# Substitutions in a nanobody against an oxidoreductase-like domain protein

The target was an oxidoreductase-like domain-containing protein from Gammaproteobacteria. Its site was a helical surface where hydrophobic side chains lay among charged ones, chiefly arginines.

Target sequence: MKKPDTRTAMARLIGEIRAALPFDAPETRYCGDDCRFCAPKLLAYLESELEEWEQRLADGGRPDFGDLNRLARSARRIHRALQRNGLLPASAADAGQEHDRQTENEP

Starting nanobody: QVQLVETGGGLVQPGGSLRLSCTASGFTFGPFYMTWYRQAPGKQRELVAVIFSSDGSTNYTDSVRGRFTISRDNTKNMVYLQMNSLKPEDTAVYYCNVAGDDSWGQGTQVTVSS

Co-folded model of the target and the binder:
Amino acid sequence: MKKPDTRTAMARLIGEIRAALPFDAPETRYCGDDCRFCAPKLLAYLESELEEWEQRLADGGRPDFGDLNRLARSARRIHRALQRNGLLPASAADAGQEHDRQTENEP
Amino acid sequence: QVQLVETGGGLVQPGGSLRLSCTASGFTFGPFYMTWYRQAPGKQRELVAVIFSSDGSTNYTDSVRGRFTISRDNTKNMVYLQMNSLKPEDTAVYYCNVAGDDSWGQGTQVTVSS
Repeated sequence: MKKPDTRTAMARLIGEIRAALPFDAPETRYCGDDCRFCAPKLLAYLESELEEWEQRLADGGRPDFGDLNRLARSARRIHRALQRNGLLPASAADAGQEHDRQTENEP
Repeated sequence: QVQLVETGGGLVQPGGSLRLSCTASGFTFGPFYMTWYRQAPGKQRELVAVIFSSDGSTNYTDSVRGRFTISRDNTKNMVYLQMNSLKPEDTAVYYCNVAGDDSWGQGTQVTVSS
């Protein structure tokens, strides 16, 4: 099976992640009460992964689609964690507003 | 977690066309690329096409390049796979998937038979 141009694909994914997550926004300076959730730590971890891939691409590295999928999974997990904590702009979350907060039946 | 629903499969003759659709059930796809995969009986699921959200660029596995087109409609939260010049080896269950998600919908069956 011919691989797509995975170097270009990784660069595109990195751009998608930088556009979707608020690496520079001040309201992401929040960590939860028990320190299990900490937006700046999550974002710093993800940004270090992005910078590592940017460097590997500049050095001629060739990712595969498994590499893309693993990076996208980390980004999606962090995106959801920020979303559950109210730390994302309301761009991509608009349809899912009533996901967790409510069970409908209830007292 | 995103729940995806694939539709548009069916039985067609060789040389025919189908358009598959993918929608999220009550959710948006998220900000990352979308893919179509397929799985023929007894075979491993294989990548067919990818479309990136950031710039709409696409890529295809060689066996479908020039015959299949992936597209998305952001206003309807839909992803499509237009399949032209279908061949018997395209017979499979087709699945869409969100980048990084490891759960799968039921898929839609495409059967190309002479």

Numbering is sequential along each chain and follows no antibody scheme. All structures and outcomes were computed, not measured in an assay.

Initially, the binder's CDR1 loop lay against target Leu13, Ile17 and their neighbours, CDR2 met target Arg12 and Glu16, and CDR3 reached target Asn69, Arg73 and Arg76. Each mutant was made from, and compared with, the best design so far, called the parent.

## 1. F32M/Y33L/F52Y/G100A

The prediction for F32M/Y33L/F52Y/G100A was much weaker binding. Binder Phe32 and Tyr33 had covered hydrophobic target residues including Ile17 and Leu13, Phe52 had met target Arg12, and Gly100 had made backbone hydrogen bonds. Losing two rings may have loosened the packing, but the mutant could not be placed reliably, and it was discarded.

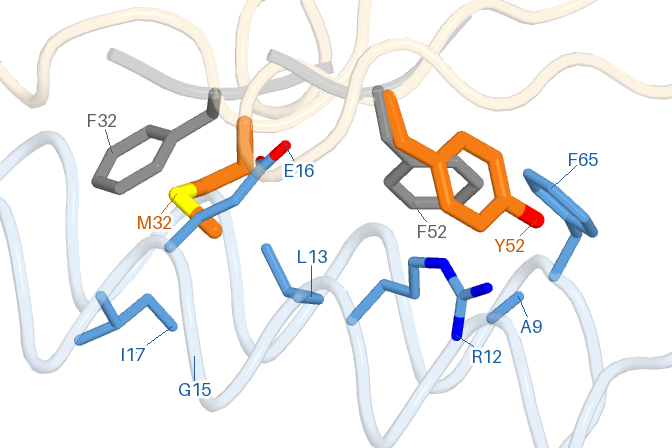
F32M and F52Y overlaid on the parent's pose, with old side chains gray, new ones orange, and target residues including Arg12, Leu13 and Glu16 blue. In every panel, a dashed line is a polar contact in that particular model; the discussion ignores those that don't recur across predictions.

## 2. T28Y/G30I/F52W/A99S

With T28Y/G30I/F52W/A99S, predicted binding improved greatly. In a shifted pose, binder Tyr28 hydrogen-bonded to target Arg80, and Ile30 reached target His79, where glycine had made no lasting contact. The binder's larger Trp52 ring added target Leu13 to its contacts, while Ser99 bonded through its backbone to target Arg76. The added packing probably outweighed two lost backbone bonds to target Glu16, though no substitution could be credited alone. This mutant became the parent.

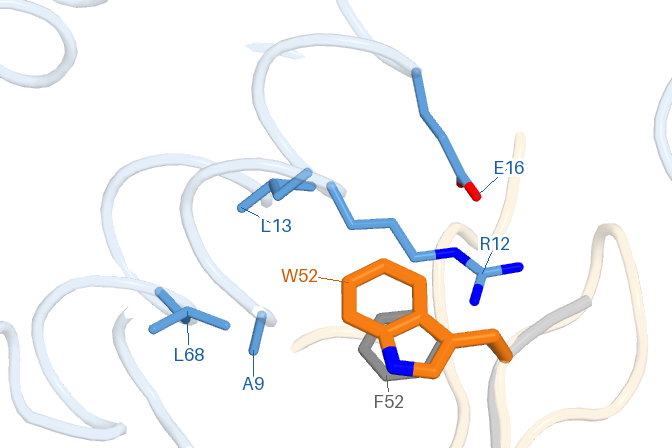
F52W beside target Ala9, Arg12, Leu13 and Glu16, with the old binder overlaid on the new pose.

## 3. W52Y/S57K

The W52Y/S57K mutant was predicted to bind far less tightly than the parent, and its pose was uncertain. In CDR2, binder Trp52 had rested against target Arg12, and Ser57 had hydrogen-bonded to it. Tyrosine offered less hydrophobic surface, and lysine may have repelled the arginine. The parent was kept.

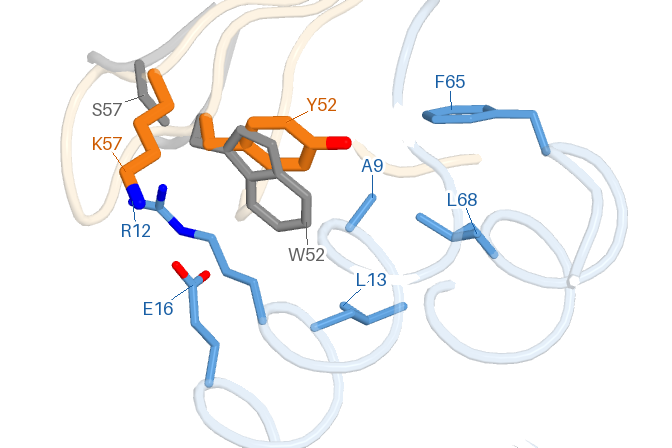
W52Y and S57K overlaid on the parent's pose near target Arg12, Leu13 and Glu16.

## 4. V50L/G100M

V50L/G100M was expected to weaken binding sharply. The pose moved, binder residue 50 lost its packing against target Phe65, and residue 100 lost its backbone bond to target Arg73. Both positions may have lacked room for larger side chains. A new salt bridge from binder Asp101 to target Arg73 did not rescue the mutant.

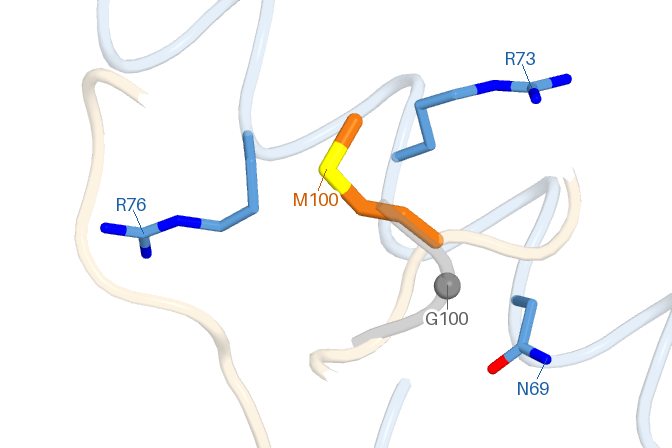
G100M with target Asn69, Arg73 and Arg76.

## 5. F27Y/I30Y/T35Y/N59I

For F27Y/I30Y/T35Y/N59I, the prediction was roughly unchanged binding. Binder Tyr30 added contact with target Ala20, Tyr35 hydrogen-bonded to target Asn69, and Ile59 met target Ala9 instead of Pro4. However, binder residue 27 left target His99, and the shifted pose cost binder Phe32 and Tyr33 some contacts. Gains and losses apparently cancelled, and the parent stayed.

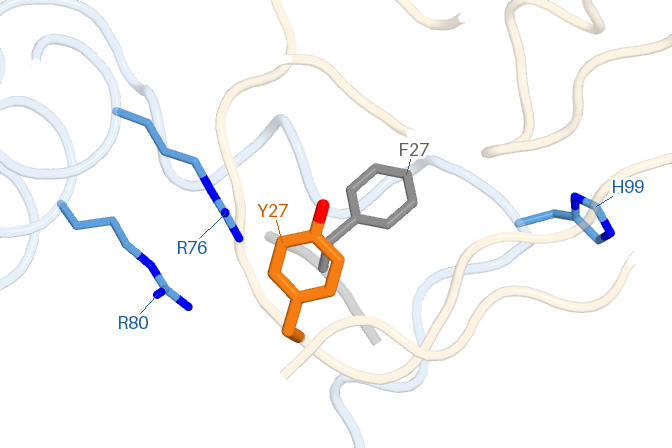
F27Y with target Arg76, Arg80 and His99.

## 6. F29S/S53I

With F29S/S53I, computed binding improved. Binder Ser29 lay against target Arg76, as phenylalanine had, while CDR2 residue 53 made no persistent contact in either form. Binder Ser99 lost its backbone bond to target Arg76, so the contacts did not explain the gain. Both substitutions were carried forward.

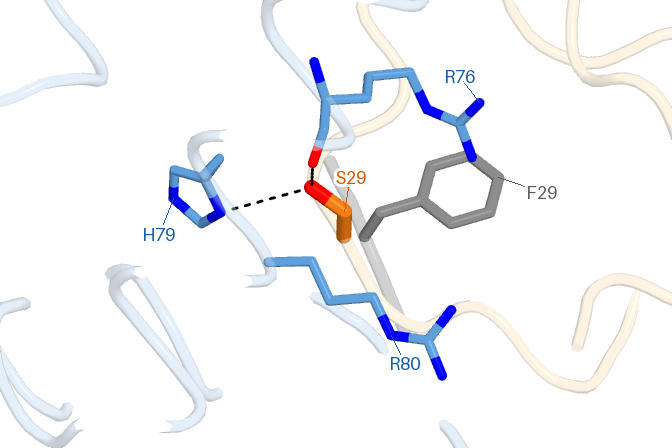
F29S with target Arg76, His79 and Arg80.

## 7. I30N/Y33L

The I30N/Y33L mutant was predicted to bind much less tightly and was dropped, with no dependable pose. Binder Tyr33 had packed against target Leu13, Phe65 and Ala72 while hydrogen-bonding to target Leu68 and Asn69, a dual role that leucine's side chain cannot fill. Polar Asn30 may also have suited target His79 less than isoleucine did.

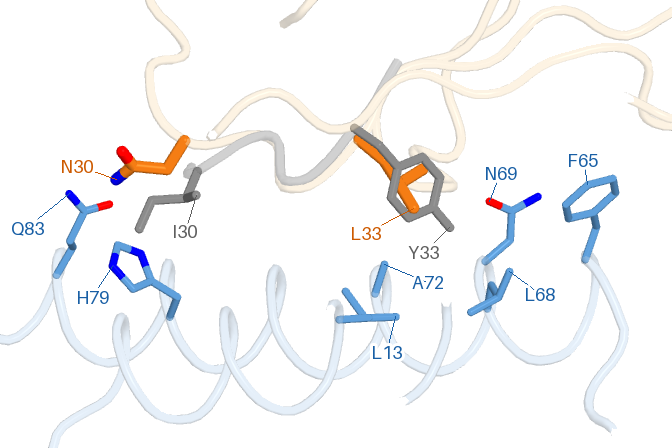
I30N and Y33L with target Leu13, Phe65, Asn69 and His79.

## 8. S29G/Y33R

S29G/Y33R was expected to weaken binding severely and was set aside. Its placement was uncertain, but arginine at binder position 33 would have brought charge into largely hydrophobic surroundings. Glycine also removed the binder's Ser29 side chain from beside target Arg76 and may have loosened CDR1.

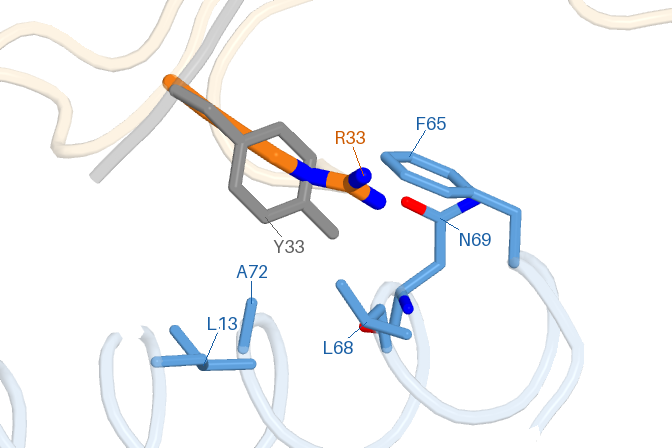
Y33R overlaid on the parent's pose near target Leu13, Phe65 and Leu68.

## 9. F32V/V98D/S99I/G100S

The prediction for F32V/V98D/S99I/G100S was a steep fall in binding. Valine probably could not span target Leu13, Ile17 and Ala75 as binder Phe32 had. The CDR3 substitutions may have disturbed backbone bonds from binder Val98 to target Arg76 and from Gly100 to target Arg73. No reliable pose emerged, and the parent stayed.

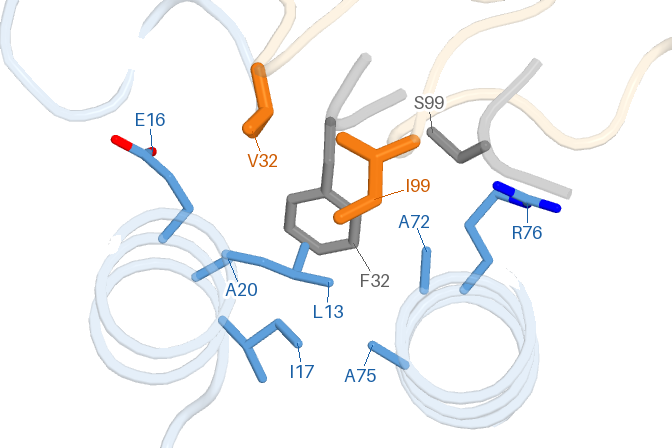
F32V and S99I with target Leu13, Ile17, Ala75 and Arg76.

## 10. Y33L/S99Y

With Y33L/S99Y, modelled binding deteriorated greatly, and the mutant, whose pose was unresolved, was discarded. Leucine again removed the ring and hydroxyl of binder Tyr33. Binder Ser99 had only grazed the target helix around Ala72, where a bulky tyrosine may have caused crowding.

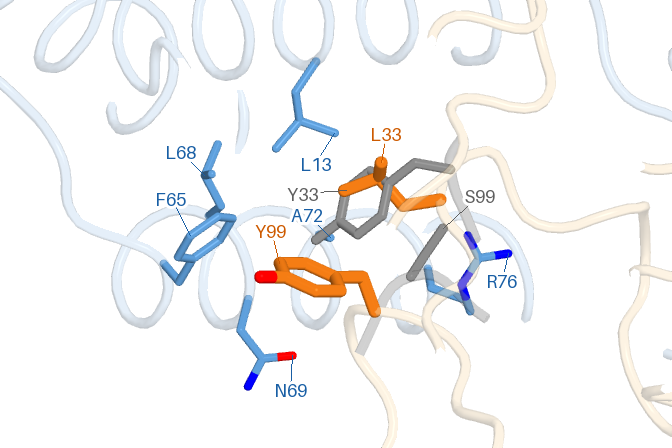
Y33L and S99Y with target Phe65, Asn69, Ala72 and Arg76.

## 11. P31V/N59S

The P31V/N59S mutant was predicted to bind more tightly and became the parent. Binder residue 31 had no lasting target contact before or after, and Ser59 gave up asparagine's packing against target Lys3 and Pro4. Target Arg76 gained packing from binder Ile30 and lost it from Asp101. Removing proline may have relaxed CDR1, but the contacts offered no clear explanation.

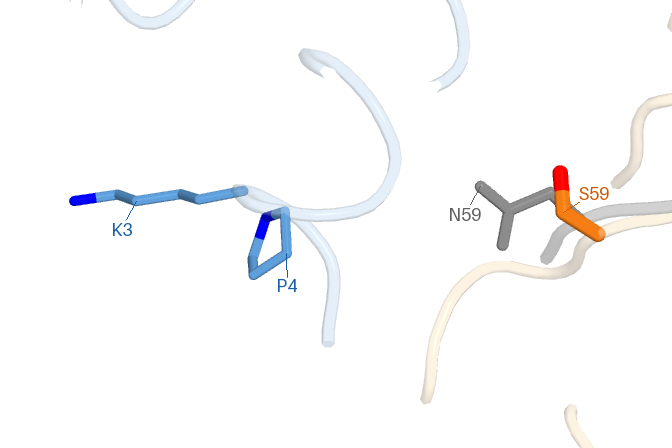
N59S with target Lys3 and Pro4.

## 12. S29L/Y33H

S29L/Y33H was expected to weaken binding greatly and was not kept. Binder Ser29 no longer touched the target consistently, so suspicion fell on position 33. Histidine, though aromatic, may have been too short to reproduce tyrosine's bonds to target Leu68 and Asn69. No trustworthy pose was available to check this.

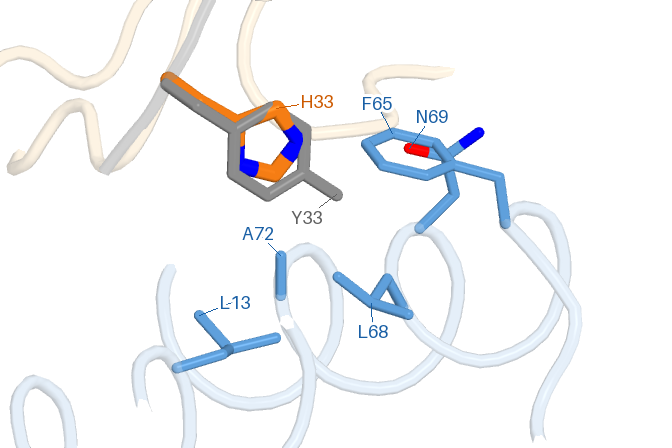
Y33H overlaid on the parent's pose near target Phe65, Leu68 and Asn69.

## 13. I30P/F32L/S54L/D101Y

For I30P/F32L/S54L/D101Y, predicted binding was sharply down. Target Arg76 had received a backbone bond from binder Ile30, packing from Phe32 and a salt bridge from Asp101. All were put at risk, while leucine removed the binder Ser54 hydroxyl that bonded to target Arg12 and Glu16. The mutant could not be placed reliably and was dropped.

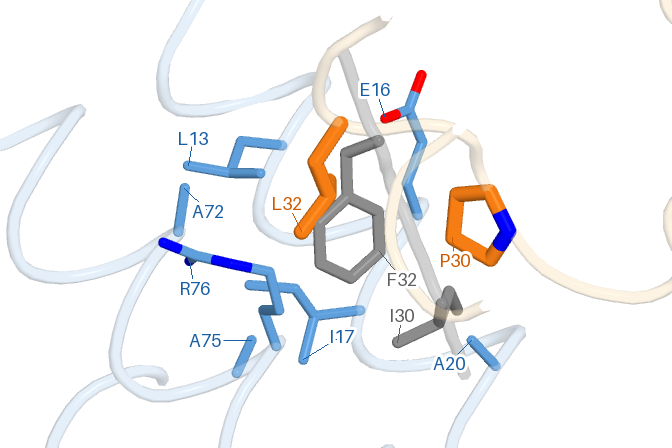
I30P and F32L with target Leu13, Ile17 and Arg76.

## 14. F32V/Y33I

With F32V/Y33I, computed binding deteriorated severely, leaving the pose uncertain and the parent in place. The binder's two CDR1 rings had bridged target Leu13 and Ala72. Their β-branched replacements were still hydrophobic, suggesting that this surface also required reach, shape or hydrogen bonding.

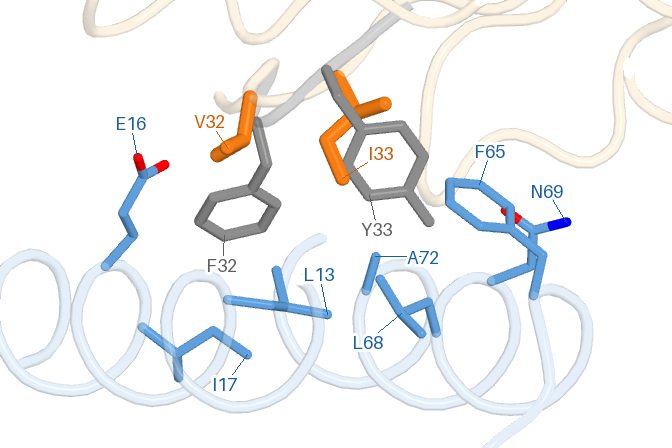
F32V and Y33I overlaid on the parent's pose near target Leu13, Ile17, Phe65 and Ala72.

## 15. Y28R/Y33P

The Y28R/Y33P mutant was predicted to bind far less tightly and was discarded. Proline removed binder Tyr33's ring and hydroxyl and may have distorted CDR1. Arginine at binder position 28 replaced a ring lying against target Arg80 with a like charge. No clear pose distinguished these effects.

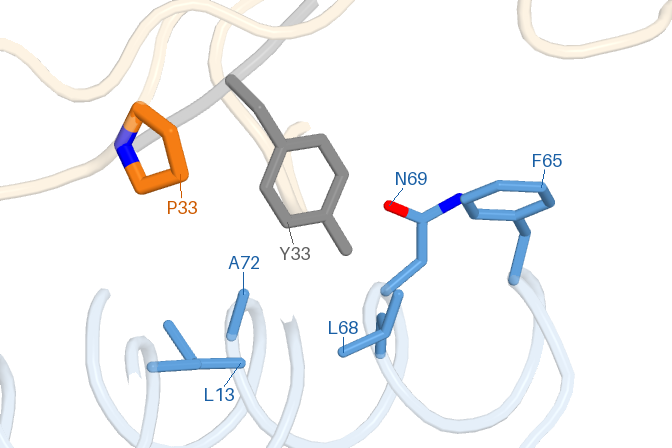
Y33P with target Leu13, Phe65, Leu68 and Asn69.

## 16. W52F/G100S

W52F/G100S was expected to weaken binding greatly and was not kept. Binder Phe52 touched the same target residues as tryptophan, but Ser100 lost glycine's backbone bonds to target Asn69 and Arg73. Binder Tyr33 also lost its bond to target Leu68. Glycine may have allowed a closer backbone approach, although the smaller ring at 52 could have contributed.

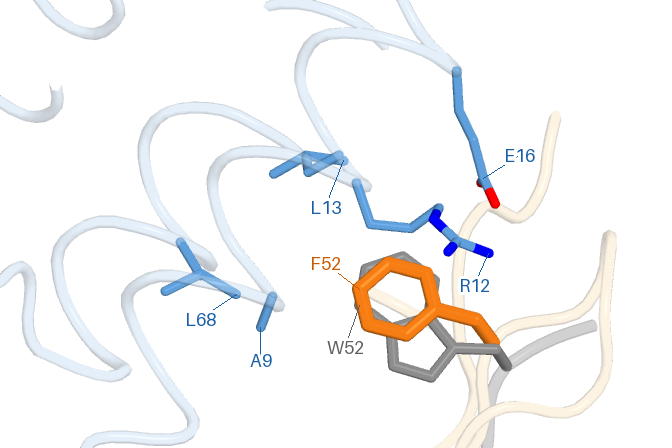
W52F with target Ala9, Arg12, Leu13 and Glu16.

## 17. Y28K/F32R

The prediction for Y28K/F32R was much weaker binding. The pose was unresolved, but binder Arg32 would have faced hydrophobic target Leu13 and Ile17, with target Arg76 nearby, and Lys28 would have neighboured target Arg80. Charge burial and repulsion were both plausible costs. The parent stayed.

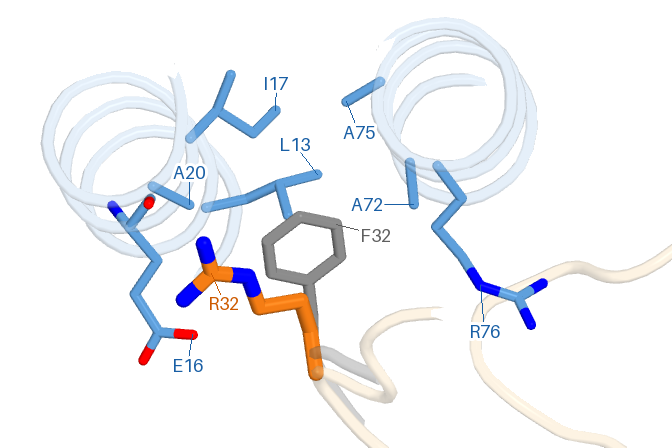
F32R overlaid on the parent's pose near target Leu13, Ile17 and Arg76.

## 18. Y28R/D101L

With Y28R/D101L, modelled binding held about steady, and the parent was retained. Binder Arg28 only brushed target Arg80, and residue 101 exchanged its salt bridge to target Arg76 for a backbone bond to target Asn69. In the shifted pose, binder Gly100 bonded to target Arg76, perhaps compensating. This tolerance pointed to Y33P as the likelier cause of the loss in mutant 15.

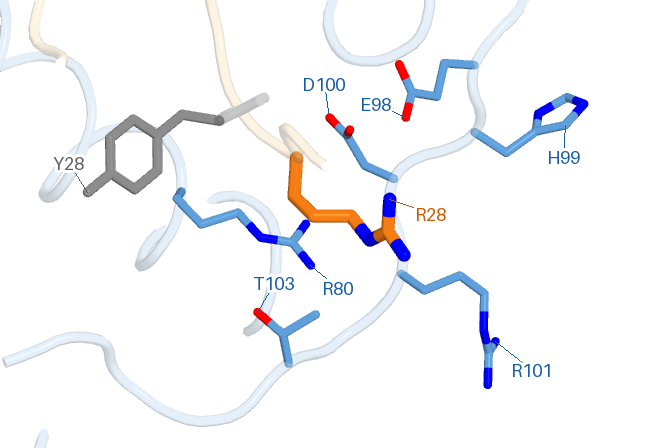
Y28R near target Arg80, Glu98 and Arg101, with the old binder overlaid on the new pose.

## 19. F32E/V50M

The F32E/V50M mutant was predicted to bind less tightly and was dropped. Of phenylalanine's partners, binder Glu32 kept only target Leu13, and its carboxylate probably suited neither the hydrophobic patch nor target Glu16. Binder Met50 still met target Phe65, but Tyr33 lost that contact and its bond to target Leu68.

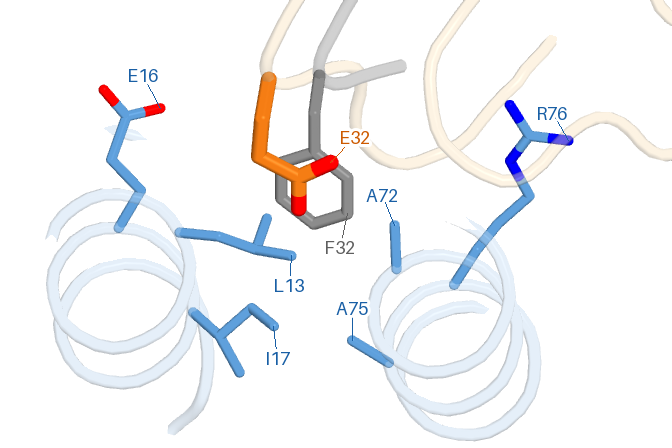
F32E with target Leu13, Glu16, Ile17 and Arg76.

## What the predictions favored

The best design was mutant 11, which carried T28Y/F29S/G30I/P31V/F52W/S53I/N59S/A99S and was predicted to bind far better than the starting nanobody.

Final sequence: QVQLVETGGGLVQPGGSLRLSCTASGFYSIVFYMTWYRQAPGKQRELVAVIWISDGSTSYTDSVRGRFTISRDNTKNMVYLQMNSLKPEDTAVYYCNVSGDDSWGQGTQVTVSS

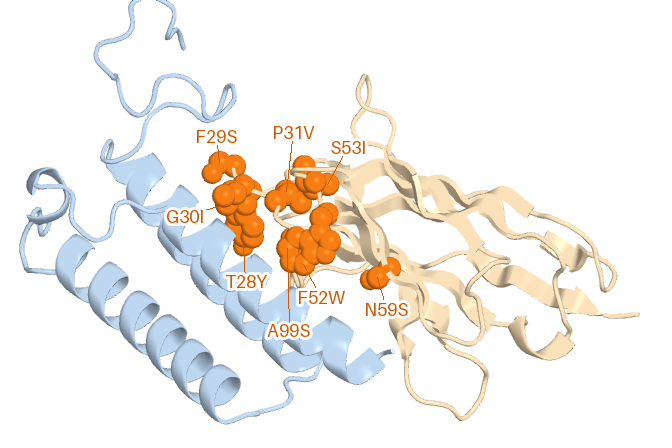
The final complex, with the target pale blue, the binder pale orange, and side chains that differ from the start as orange spheres.

The predictions favored an aromatic core around target Leu13. Binder Phe32 covered the hydrophobic patch extending to target Ile17 and Ala75, Tyr33 combined packing with bonds to target Leu68 and Asn69, and Trp52 spread a broad ring from target Ala9 to Glu16.

Around this core, binder Tyr28 and Ile30 packed against target Arg80 and His79, respectively, and binder Thr35, Leu47 and Val50 surrounded target Phe65. Small polar or acidic binder residues (Ser54, Asp55 and Ser57) engaged target Arg12, while binder Gly100 offered its backbone to target Asn69 and Arg73. Binder Asp102 paired with target Arg73 and Arg77, and Asp101 with target Arg76, although binder positions 28 and 101 tolerated joint replacement.

Because substitutions always came in groups, each preference remained an inference. Within that limit, the predictions favored keeping Phe32, Tyr33, Trp52 and Gly100 in the binder, and avoiding smaller or charged residues at 32 and 33, tyrosine at 52, any side chain at 100, and positive charge beside target Arg12.